Minibinder variants against an Actinomycetota cupin domain-containing protein

The starting design is a 64-residue minibinder that lies across strands and loops of its target, a cupin domain-containing protein from Actinomycetota. All structures and effects described here are computed, not measured.

Target sequence: MPAPAPAPPEPGRDLRLGPVTIVIETPSSAGSAVRFRFAAPPGPVAPGLHVHPHAAERIDVQQGAVLVRRRGSRSVVVRPGEHATIPAGTPHDLWAVRRGTRGTATITPAIAIDETFAELATALHRLPPRPWELARIAGRHLDHTQIARIPLGLQRRAFRVLALGRG

Starting design: MVKEFDKEEFIEEFAEYLKEKKLEDITGTSIEELAKMSEDEFLEFIGGNFTNPHFRDFLDEYFA

Predicted complex (target, then binder):
């Protein structure tokens, strides 16, 4: 009677996060790293200044250009054939600064950010998105991705409160 | 291998771009004000202007 549980997204499937498209190449379940391609119009690639407390991130650019801000280092511009690395625990954000920007992110060790992207792609399908759903997603993934400008305890509490706004 | 972002070079090139295109004050912030910003403030200025089509055209040229 009950339908089978949906399968997790397969590698190679497009995940649309607003204007940004993500394709998982190496899922976090594969063990040592999670890797994904992104395509973005001029603008933010990620939702503002954030941190992965226990994982490093490498950004490779294949087309366009990405401006990488990393707290504690000078900001850099990554062009095709180049890369930048963001150490674990370093607040950072990423902007596509040219039309047609495409890149690849590799995060080591693997964090379940691919699950975060899949959940966000579903939630952002609605217009407007439900804030309690976004809060639940953000709260579930605080172990690997946090808003940099807000102390962790405060943002955990804020997401918990916002999540109680049930639909 | 990657180049550091150079605020002063950006501002100089942006000022020249505005002059060449006969565009005034497309961002609401003067070149003098931009020059006085901290690097963090300046990066936020860039982030706040991605929807401006003239600014996007400049970015496309500058980061080519």
């Amino acid at each position: 009677m009950p339908a089978p549980a949906p399968a997790p997204p397969e590698p190679g499937r497009d995940l649309r996060l607003g204007p940004v498209t993500i394709v998982i190449e190496t899922p976090s379940s594969a063990g040592s790293a999670v890797r994904f391609r992104f395509a973005a119009p001029p603008g933010p690639v990620a939702p503002g200044l954030h941190v992965h407390p226990h994982a490093a991130e490498r950004i490779d650019v294949q087309q366009g250009a990405v401006l990488v801000r990393r707290r504690g280092s000078r900001s850099v511009v990554v062009r095709p054939g180049e890369h930048a690395t963001i150490p674990a625990g370093t607040p950072h954000d990423l902007w596509a600064v040219r039309r047609g920007t495409r890149g690849t992110a590799t995060i080591t060790p693997a964090i379940a950010i691919d699950e975060t992207f899949a959940e966000l792609a579903t939630a952002l399908h609605r217009l407007p998105p439900r804030p309690w759903e976004l809060a639940r997603i953000a709260g579930r993934h605080l172990d690997h991705t946090q808003i940099a400008r807000i102390p962790l305890g405060l943002q955990r509490r804020a997401f918990r409160v916002l999540a109680l706004g049930r639909g | 291998m990657v180049k550091e972002f150079d605020k002063e070079e950006f501002i100089e090139e942006f000022a020249e771009y505005l002059k060449e295109k006969k565009l005034e004050d497309i961002t609401g912030t003067s070149i003098e004000e931009l020059a006085k910003m901290s690097e963090d403030e300046f990066l936020e200025f860039i982030g706040g202007n991605f929807t401006n089509p003239h600014f996007r055209d400049f970015l496309d040229e500058y980061f080519a």

The binder's N-terminal segment runs along a target strand, with backbone hydrogen bonds from Lys3 to target Val77 and from Phe5 to target Ser75. Binder Phe5, Leu43, Phe50 and Phe63 cover a largely nonpolar surface that includes target Pro42, Leu67, Val77, Trp95 and Val97. Acidic residues on helices 3 and 4 pair with target arginines.

All mutations are in the binder. Each variant is built on and compared with the parent sequence, meaning the best design up to that point.

1. p.Asp40Glu + p.Glu44Asp is predicted to improve binding. On helix 3, the longer Glu40 exchanges target Arg69 for salt bridges with Arg71 and Arg149. The shorter Asp44 still pairs with those of its predecessor, Arg69 and Arg149, and no longer sits near the like charge of target Asp93. Better charge placement probably explains the gain, and both mutations enter the parent sequence.

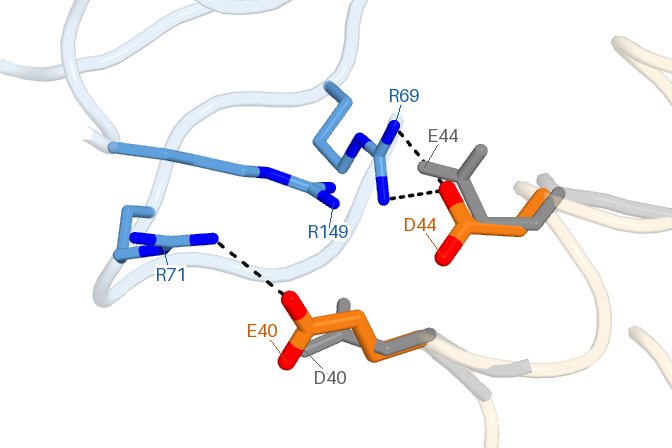
p.Asp40Glu and p.Glu44Asp beside target Arg69, Arg71 and Arg149, with old side chains gray, new ones orange and target residues blue. In every panel, a dashed line is a polar contact in that particular model; the text counts only contacts that most of the models share.

2. With p.Glu39Leu + p.Phe50Tyr, predicted affinity falls sharply. Leu39 on helix 3 cannot form the salt bridge to target Arg74. In the loop after that helix, Tyr50 keeps target Pro42 but loses Gly43, Trp95 and Val97, perhaps because its hydroxyl suits this nonpolar patch poorly. Binder Glu40 and Asp44 also lose salt bridges.

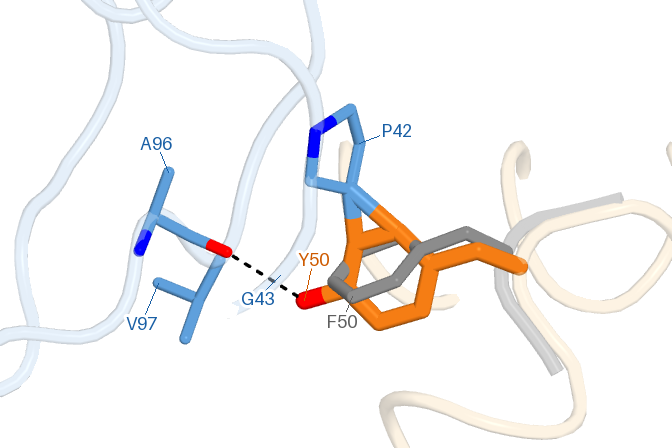
p.Phe50Tyr near target Pro42, Gly43 and Val97, with the old binder laid onto the new pose.

3. p.Phe50Leu + p.Asp60Ser is computed to be strongly unfavorable. Leu50 still meets target Gly43, Trp95 and Val97 but misses Pro42. On helix 4, Ser60 hydrogen-bonds to target Arg98 but lacks the charge that paired with Arg98 and Arg99, and binder Asp57 lets go of Arg99 too. Reduced packing, lost charge pairing or both may be responsible.

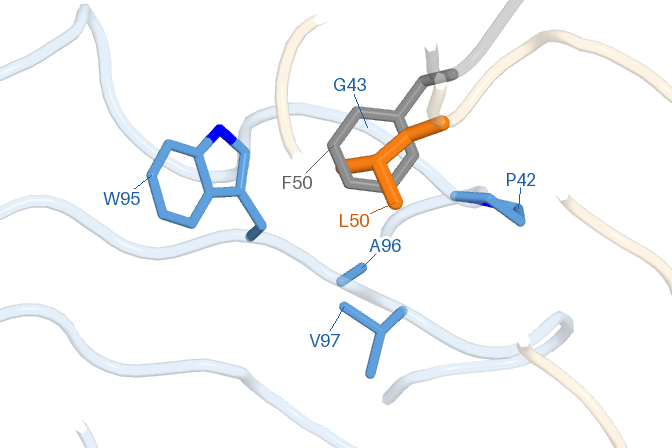
p.Phe50Leu with target Pro42, Gly43, Trp95 and Val97.

4. Computed binding goes far down with p.Lys3Leu + p.Phe5Tyr. Leu3 loses the backbone hydrogen bond to target Val77. Tyr5 gains a hydrogen bond involving target Arg74 but no longer rests against Val77. The N-terminal segment seems less well seated, and helix 3 loses salt bridges as well.

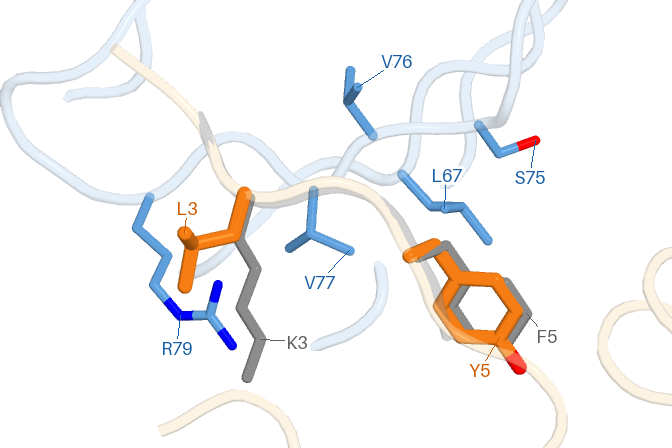
p.Lys3Leu and p.Phe5Tyr along target Leu67, Ser75, Val76 and Val77.

5. p.Leu23Val + p.Thr29Phe is predicted to be tolerated, with essentially no change. Neither loop position makes lasting contact with the target before or after, which probably explains the indifference despite small shifts elsewhere. The parent sequence is kept.

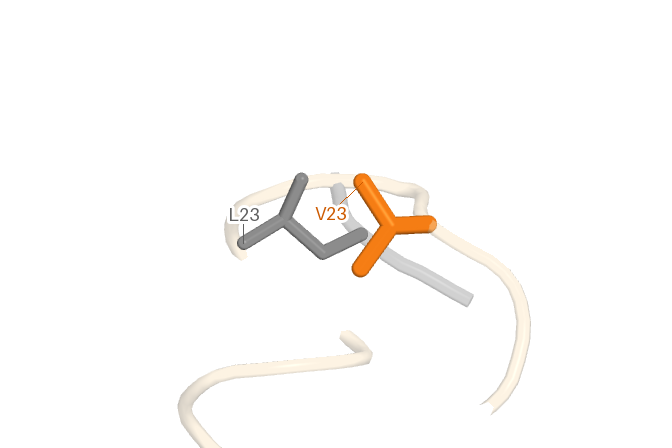
p.Leu23Val, with no target residue near enough to be drawn.

6. p.Leu43Met + p.Leu59Ile is predicted to impair binding. On helix 3, Leu43 lies against target Arg69 and Trp95, whereas Met43 contacts Leu67 and Arg69 and leaves the tryptophan. Position 59 on helix 4 only grazes the target either way. The lost Trp95 contact may matter, as may the salt bridges that binder Glu39 and Asp57 give up.

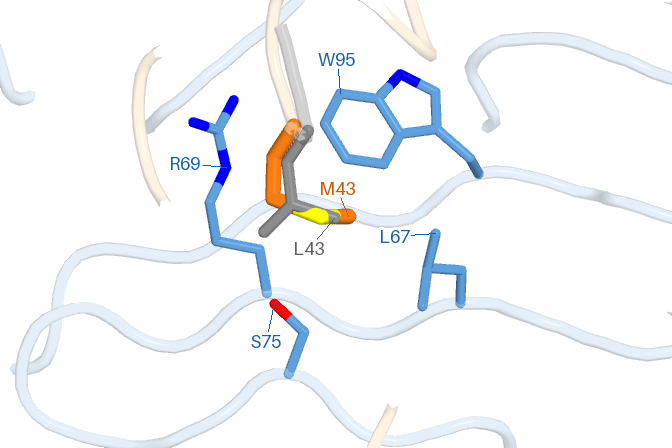
p.Leu43Met among target Leu67, Arg69, Ser75 and Trp95.

7. p.Glu4Phe + p.Phe63Ala + p.Ala64Met is predicted to be severely damaging. Phe4 adds target Val76 to the existing contact with Arg74. At the end of helix 4, Ala63 vacates the place the ring filled against target Val77, Val97 and Arg98. Met64 reaches those valines but apparently does not compensate, and binder Phe5 and Phe50 lose their contacts with them.

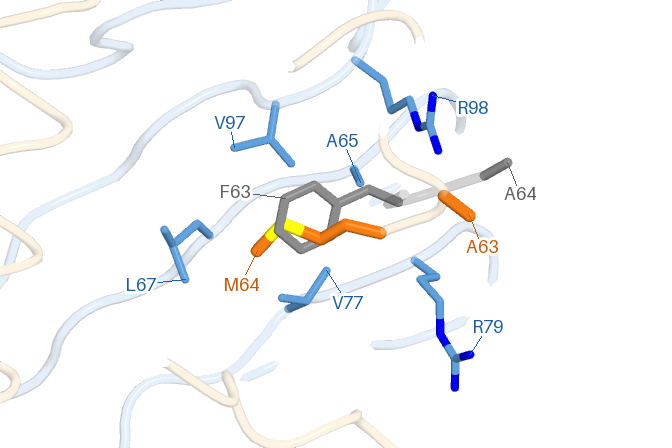
p.Phe63Ala and p.Ala64Met near target Val77, Arg79, Val97 and Arg98.

8. Predicted affinity falls steeply for p.Phe50Lys + p.Phe63His. The model cannot place this binder reliably, so no new contacts can be described. Both original rings touch target Val97 and its nonpolar surroundings, where charged or polar replacements plausibly fit badly.

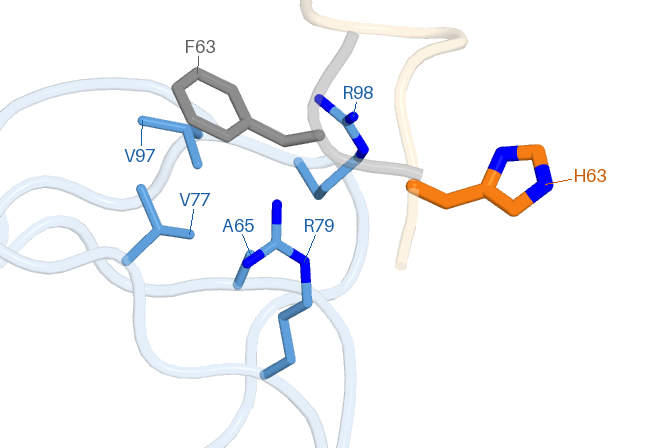
p.Phe63His with target Val77, Arg79, Val97 and Arg98.

9. p.Phe5Met + p.Phe50Val + p.Ala64Met is computed to be highly unfavorable. Met5 preserves the contacts with target Leu67, Ser75 and Val77, and Met64 makes a backbone hydrogen bond with target Arg79. The small Val50 retains only target Pro42, making it the likeliest cause, though helix 3 also loses salt bridges.

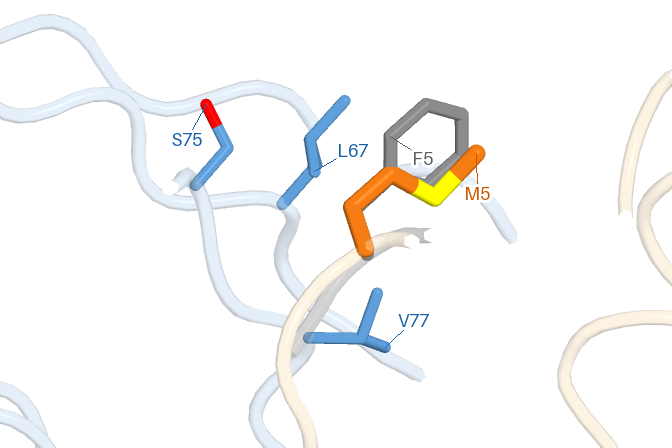
p.Phe5Met against target Leu67, Ser75 and Val77.

10. With p.Glu39Leu + p.Glu40Asp + p.Asp44Glu, computed binding goes down a long way. Positions 40 and 44 return to their starting residues: Asp40 trades target Arg71 for Arg69 while keeping Arg149, and Glu44 finds no steady partner. Leu39 again forfeits target Arg74. Helix 3 thus appears to match the arginine cluster less well.

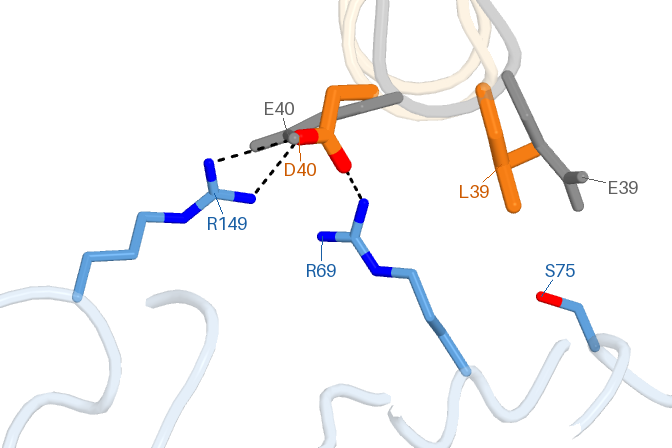
p.Glu39Leu and p.Glu40Asp near target Arg69, Ser75 and Arg149, with the old binder laid onto the new pose.

11. p.Glu39Ser + p.Phe63His is predicted to impair binding greatly. Ser39 drops the salt bridge to target Arg74 and leaves the interface. His63 only brushes target Arg98 and loses Val77 and Val97, suggesting that a polar ring is a poor substitute here. Nearby, binder Asp60 loses its charge pairing with Arg98.

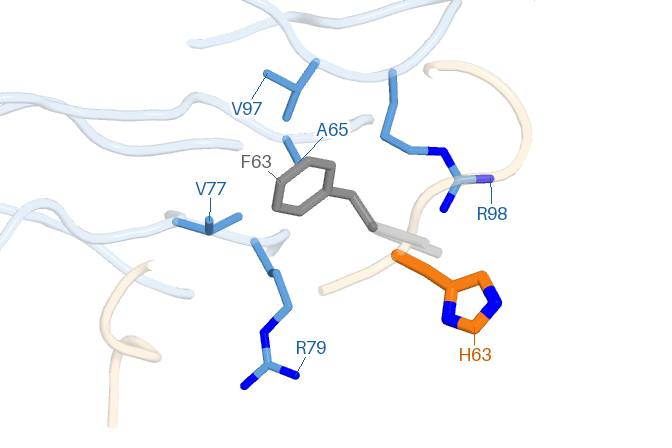
p.Phe63His near target Val77, Val97 and Arg98.

12. Predicted affinity rises with p.Glu4Val + p.Gly47Asn. Val4 leans on target Arg74 as the glutamate did, and valine generally suits an extended backbone. Gly47 on helix 3 scarcely reaches target Trp95, while Asn47 lies against it and forms a hydrogen bond. That added contact is the more visible explanation, although the mutations are not tested apart. Both are carried forward.

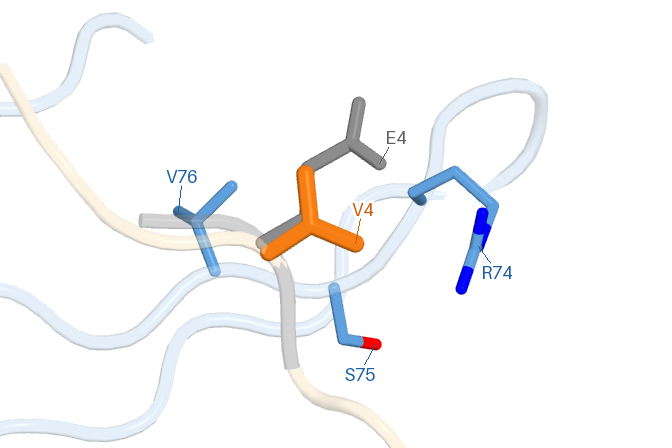
p.Glu4Val beside target Arg74, Ser75 and Val76.

13. p.Lys3Glu + p.Asp44Gln + p.Phe50Lys is predicted to be very damaging. Glu3 keeps its backbone bond to target Val77 and gains a salt bridge to Arg79. However, neutral Gln44 loses target Arg69 and Arg149, Lys50 holds only target Pro42, and binder Asn47 loses its hydrogen bond to Trp95. These losses seem to outweigh the new pairing.

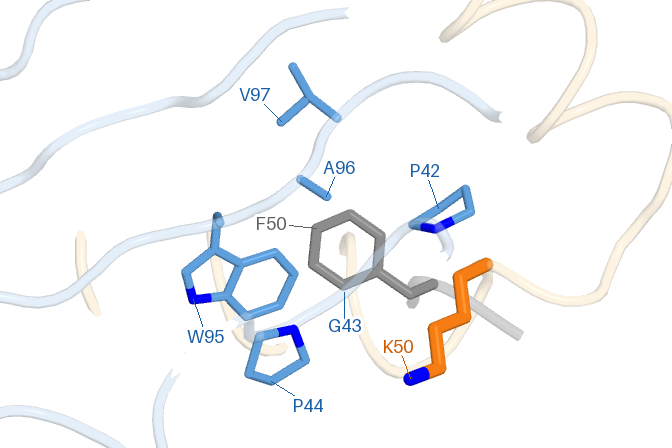
p.Phe50Lys with target Pro42, Gly43, Trp95 and Val97.

14. p.Tyr17Trp + p.His54Lys + p.Arg56Val is predicted to be advantageous. Position 17 on helix 1 and position 54 on helix 4 stay clear of the target. Val56 keeps the contact with target Pro42 while removing a positive charge close to target Arg99. Relief of that repulsion is a plausible cause, even as binder Phe50 slips off Val97. All three mutations join the parent sequence.

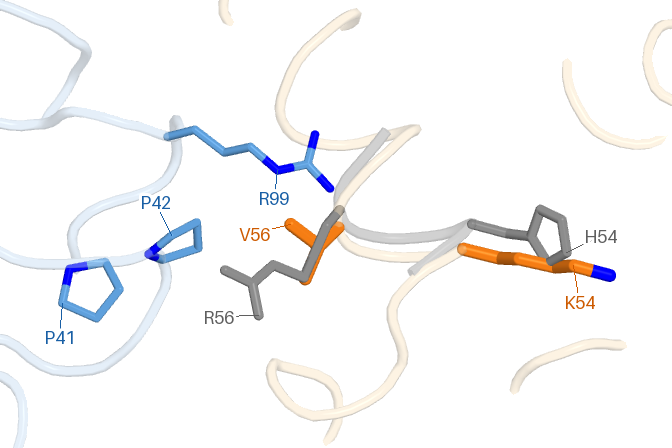
p.His54Lys and p.Arg56Val with target Pro41, Pro42 and Arg99.

15. p.Asp57Thr + p.Ala64Ser leaves computed binding about level. Thr57 replaces the salt bridge to target Arg99 with a hydrogen bond, which may suffice because binder Asp60 also pairs with that arginine. The terminal Ser64, like alanine, only skims target Arg79 and Arg98. Neither mutation is retained.

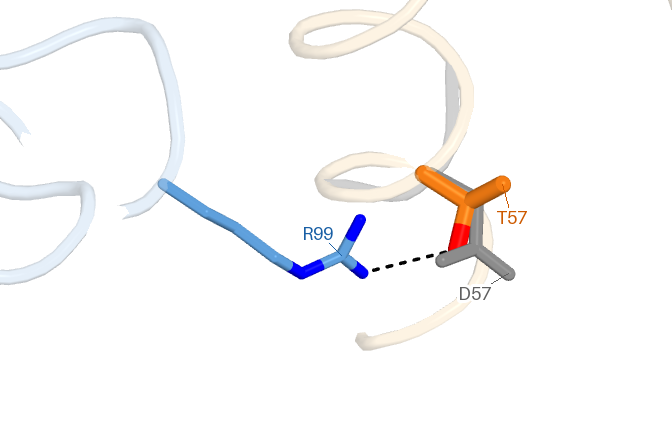
p.Asp57Thr next to target Arg99.

16. For p.Val2Ile + p.Phe5Thr + p.Leu43Val, predicted affinity falls drastically. No dependable binding arrangement emerges, so any explanation rests on the old contacts. Val2 sits against target Val76, Val78 and Glu82, while Phe5 and Leu43 both cover target Leu67. Shrinking the latter two together may leave that surface underfilled.

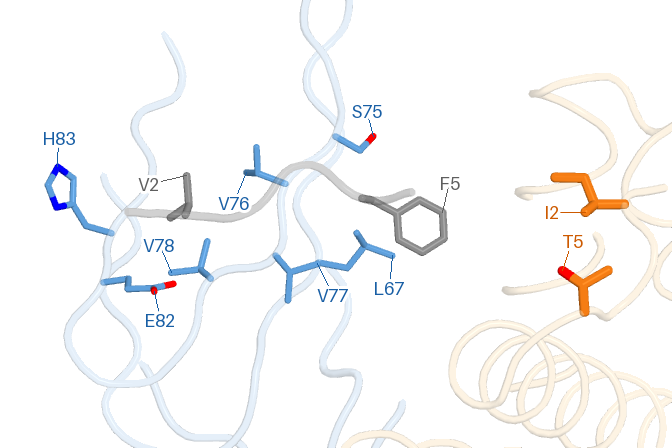
p.Val2Ile and p.Phe5Thr near target Leu67, Val76, Val77 and Val78, with the variant laid onto the earlier design's pose.

17. p.Val2Ala + p.Asp44Glu is computed to be roughly neutral. Ala2 loses target Glu82 but still touches Val76 and Val78. Asp44 pairs only with target Arg69 in the current parent sequence, and Glu44 adds Arg149. With Glu40 present, either acid appears workable at position 44. The parent sequence stands.

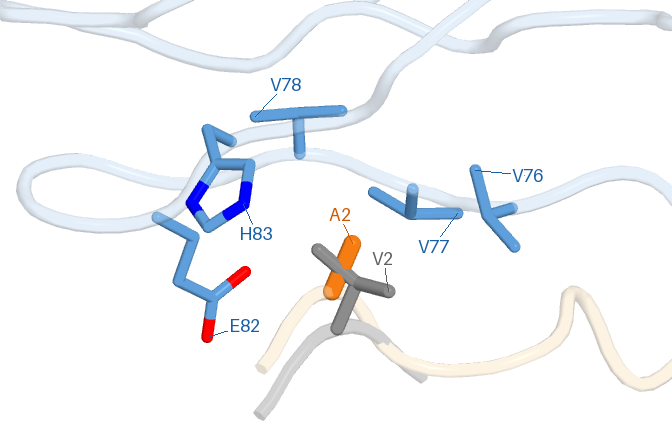
p.Val2Ala with target Val76, Val78 and Glu82.

18. p.Leu43Thr + p.Ala64Asp is predicted to impair binding. Asp64 gains a salt bridge to target Arg98, but the smaller, polar Thr43 loses target Leu67 while keeping Arg69 and Trp95. Binder Glu39 also loses the hydrogen bond it makes to target Ser75 in the parent sequence. Poorer nonpolar packing may outweigh the added charge pair.

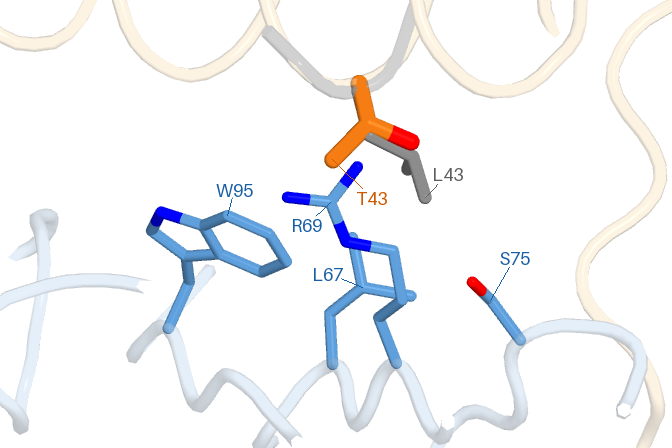
p.Leu43Thr among target Leu67, Arg69, Ser75 and Trp95.

The best design overall is variant 14, which carries p.Glu4Val + p.Tyr17Trp + p.Asp40Glu + p.Glu44Asp + p.Gly47Asn + p.His54Lys + p.Arg56Val. Its predicted binding is far better than that of the starting design, and its interface is modelled with confidence.

Final design: MVKVFDKEEFIEEFAEWLKEKKLEDITGTSIEELAKMSEEEFLDFINGNFTNPKFVDFLDEYFA

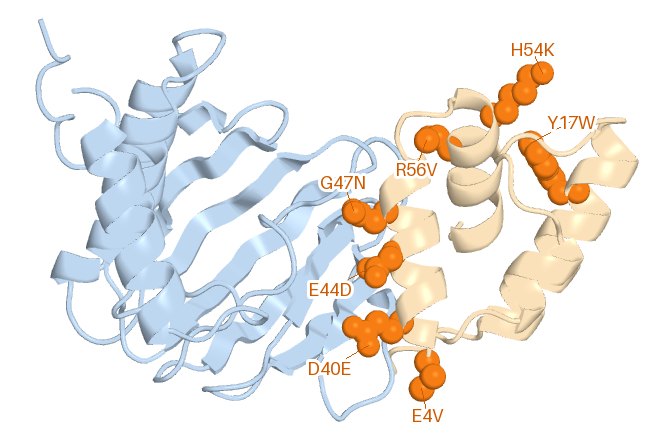
The whole final complex, with the target pale blue, the binder pale orange and side chains that differ from the start as orange spheres.

For this target, the predictions favor a nonpolar center ringed by acidic side chains, although every variant combines mutations and single-position preferences are therefore inferred. The center consists of binder Phe5 on target Leu67 and Val77, Leu43 on Leu67 and Trp95, Phe50 on Pro42 and Trp95, and Phe63 on Val77 and Val97. Backbone bonds from binder positions 3 and 5 hold the strand edge, and Asn47 adds packing and a hydrogen bond at target Trp95.

Around the center, the predictions favor Glu40 facing target Arg71 and Arg149, an acid at 44 facing Arg69, and Asp60 facing Arg98 and Arg99. Glu39 is worth keeping, though it ends up bonded to target Ser75 rather than Arg74. A small nonpolar residue suits position 56, while positions 2, 23, 29 and 57 allow some latitude.

The predictions argue against smaller or more polar residues at binder positions 5, 43, 50 and 63, even tyrosine for phenylalanine. They also disfavor removing the acids at 39, 44 and 60, and placing a positive charge beside target Arg99.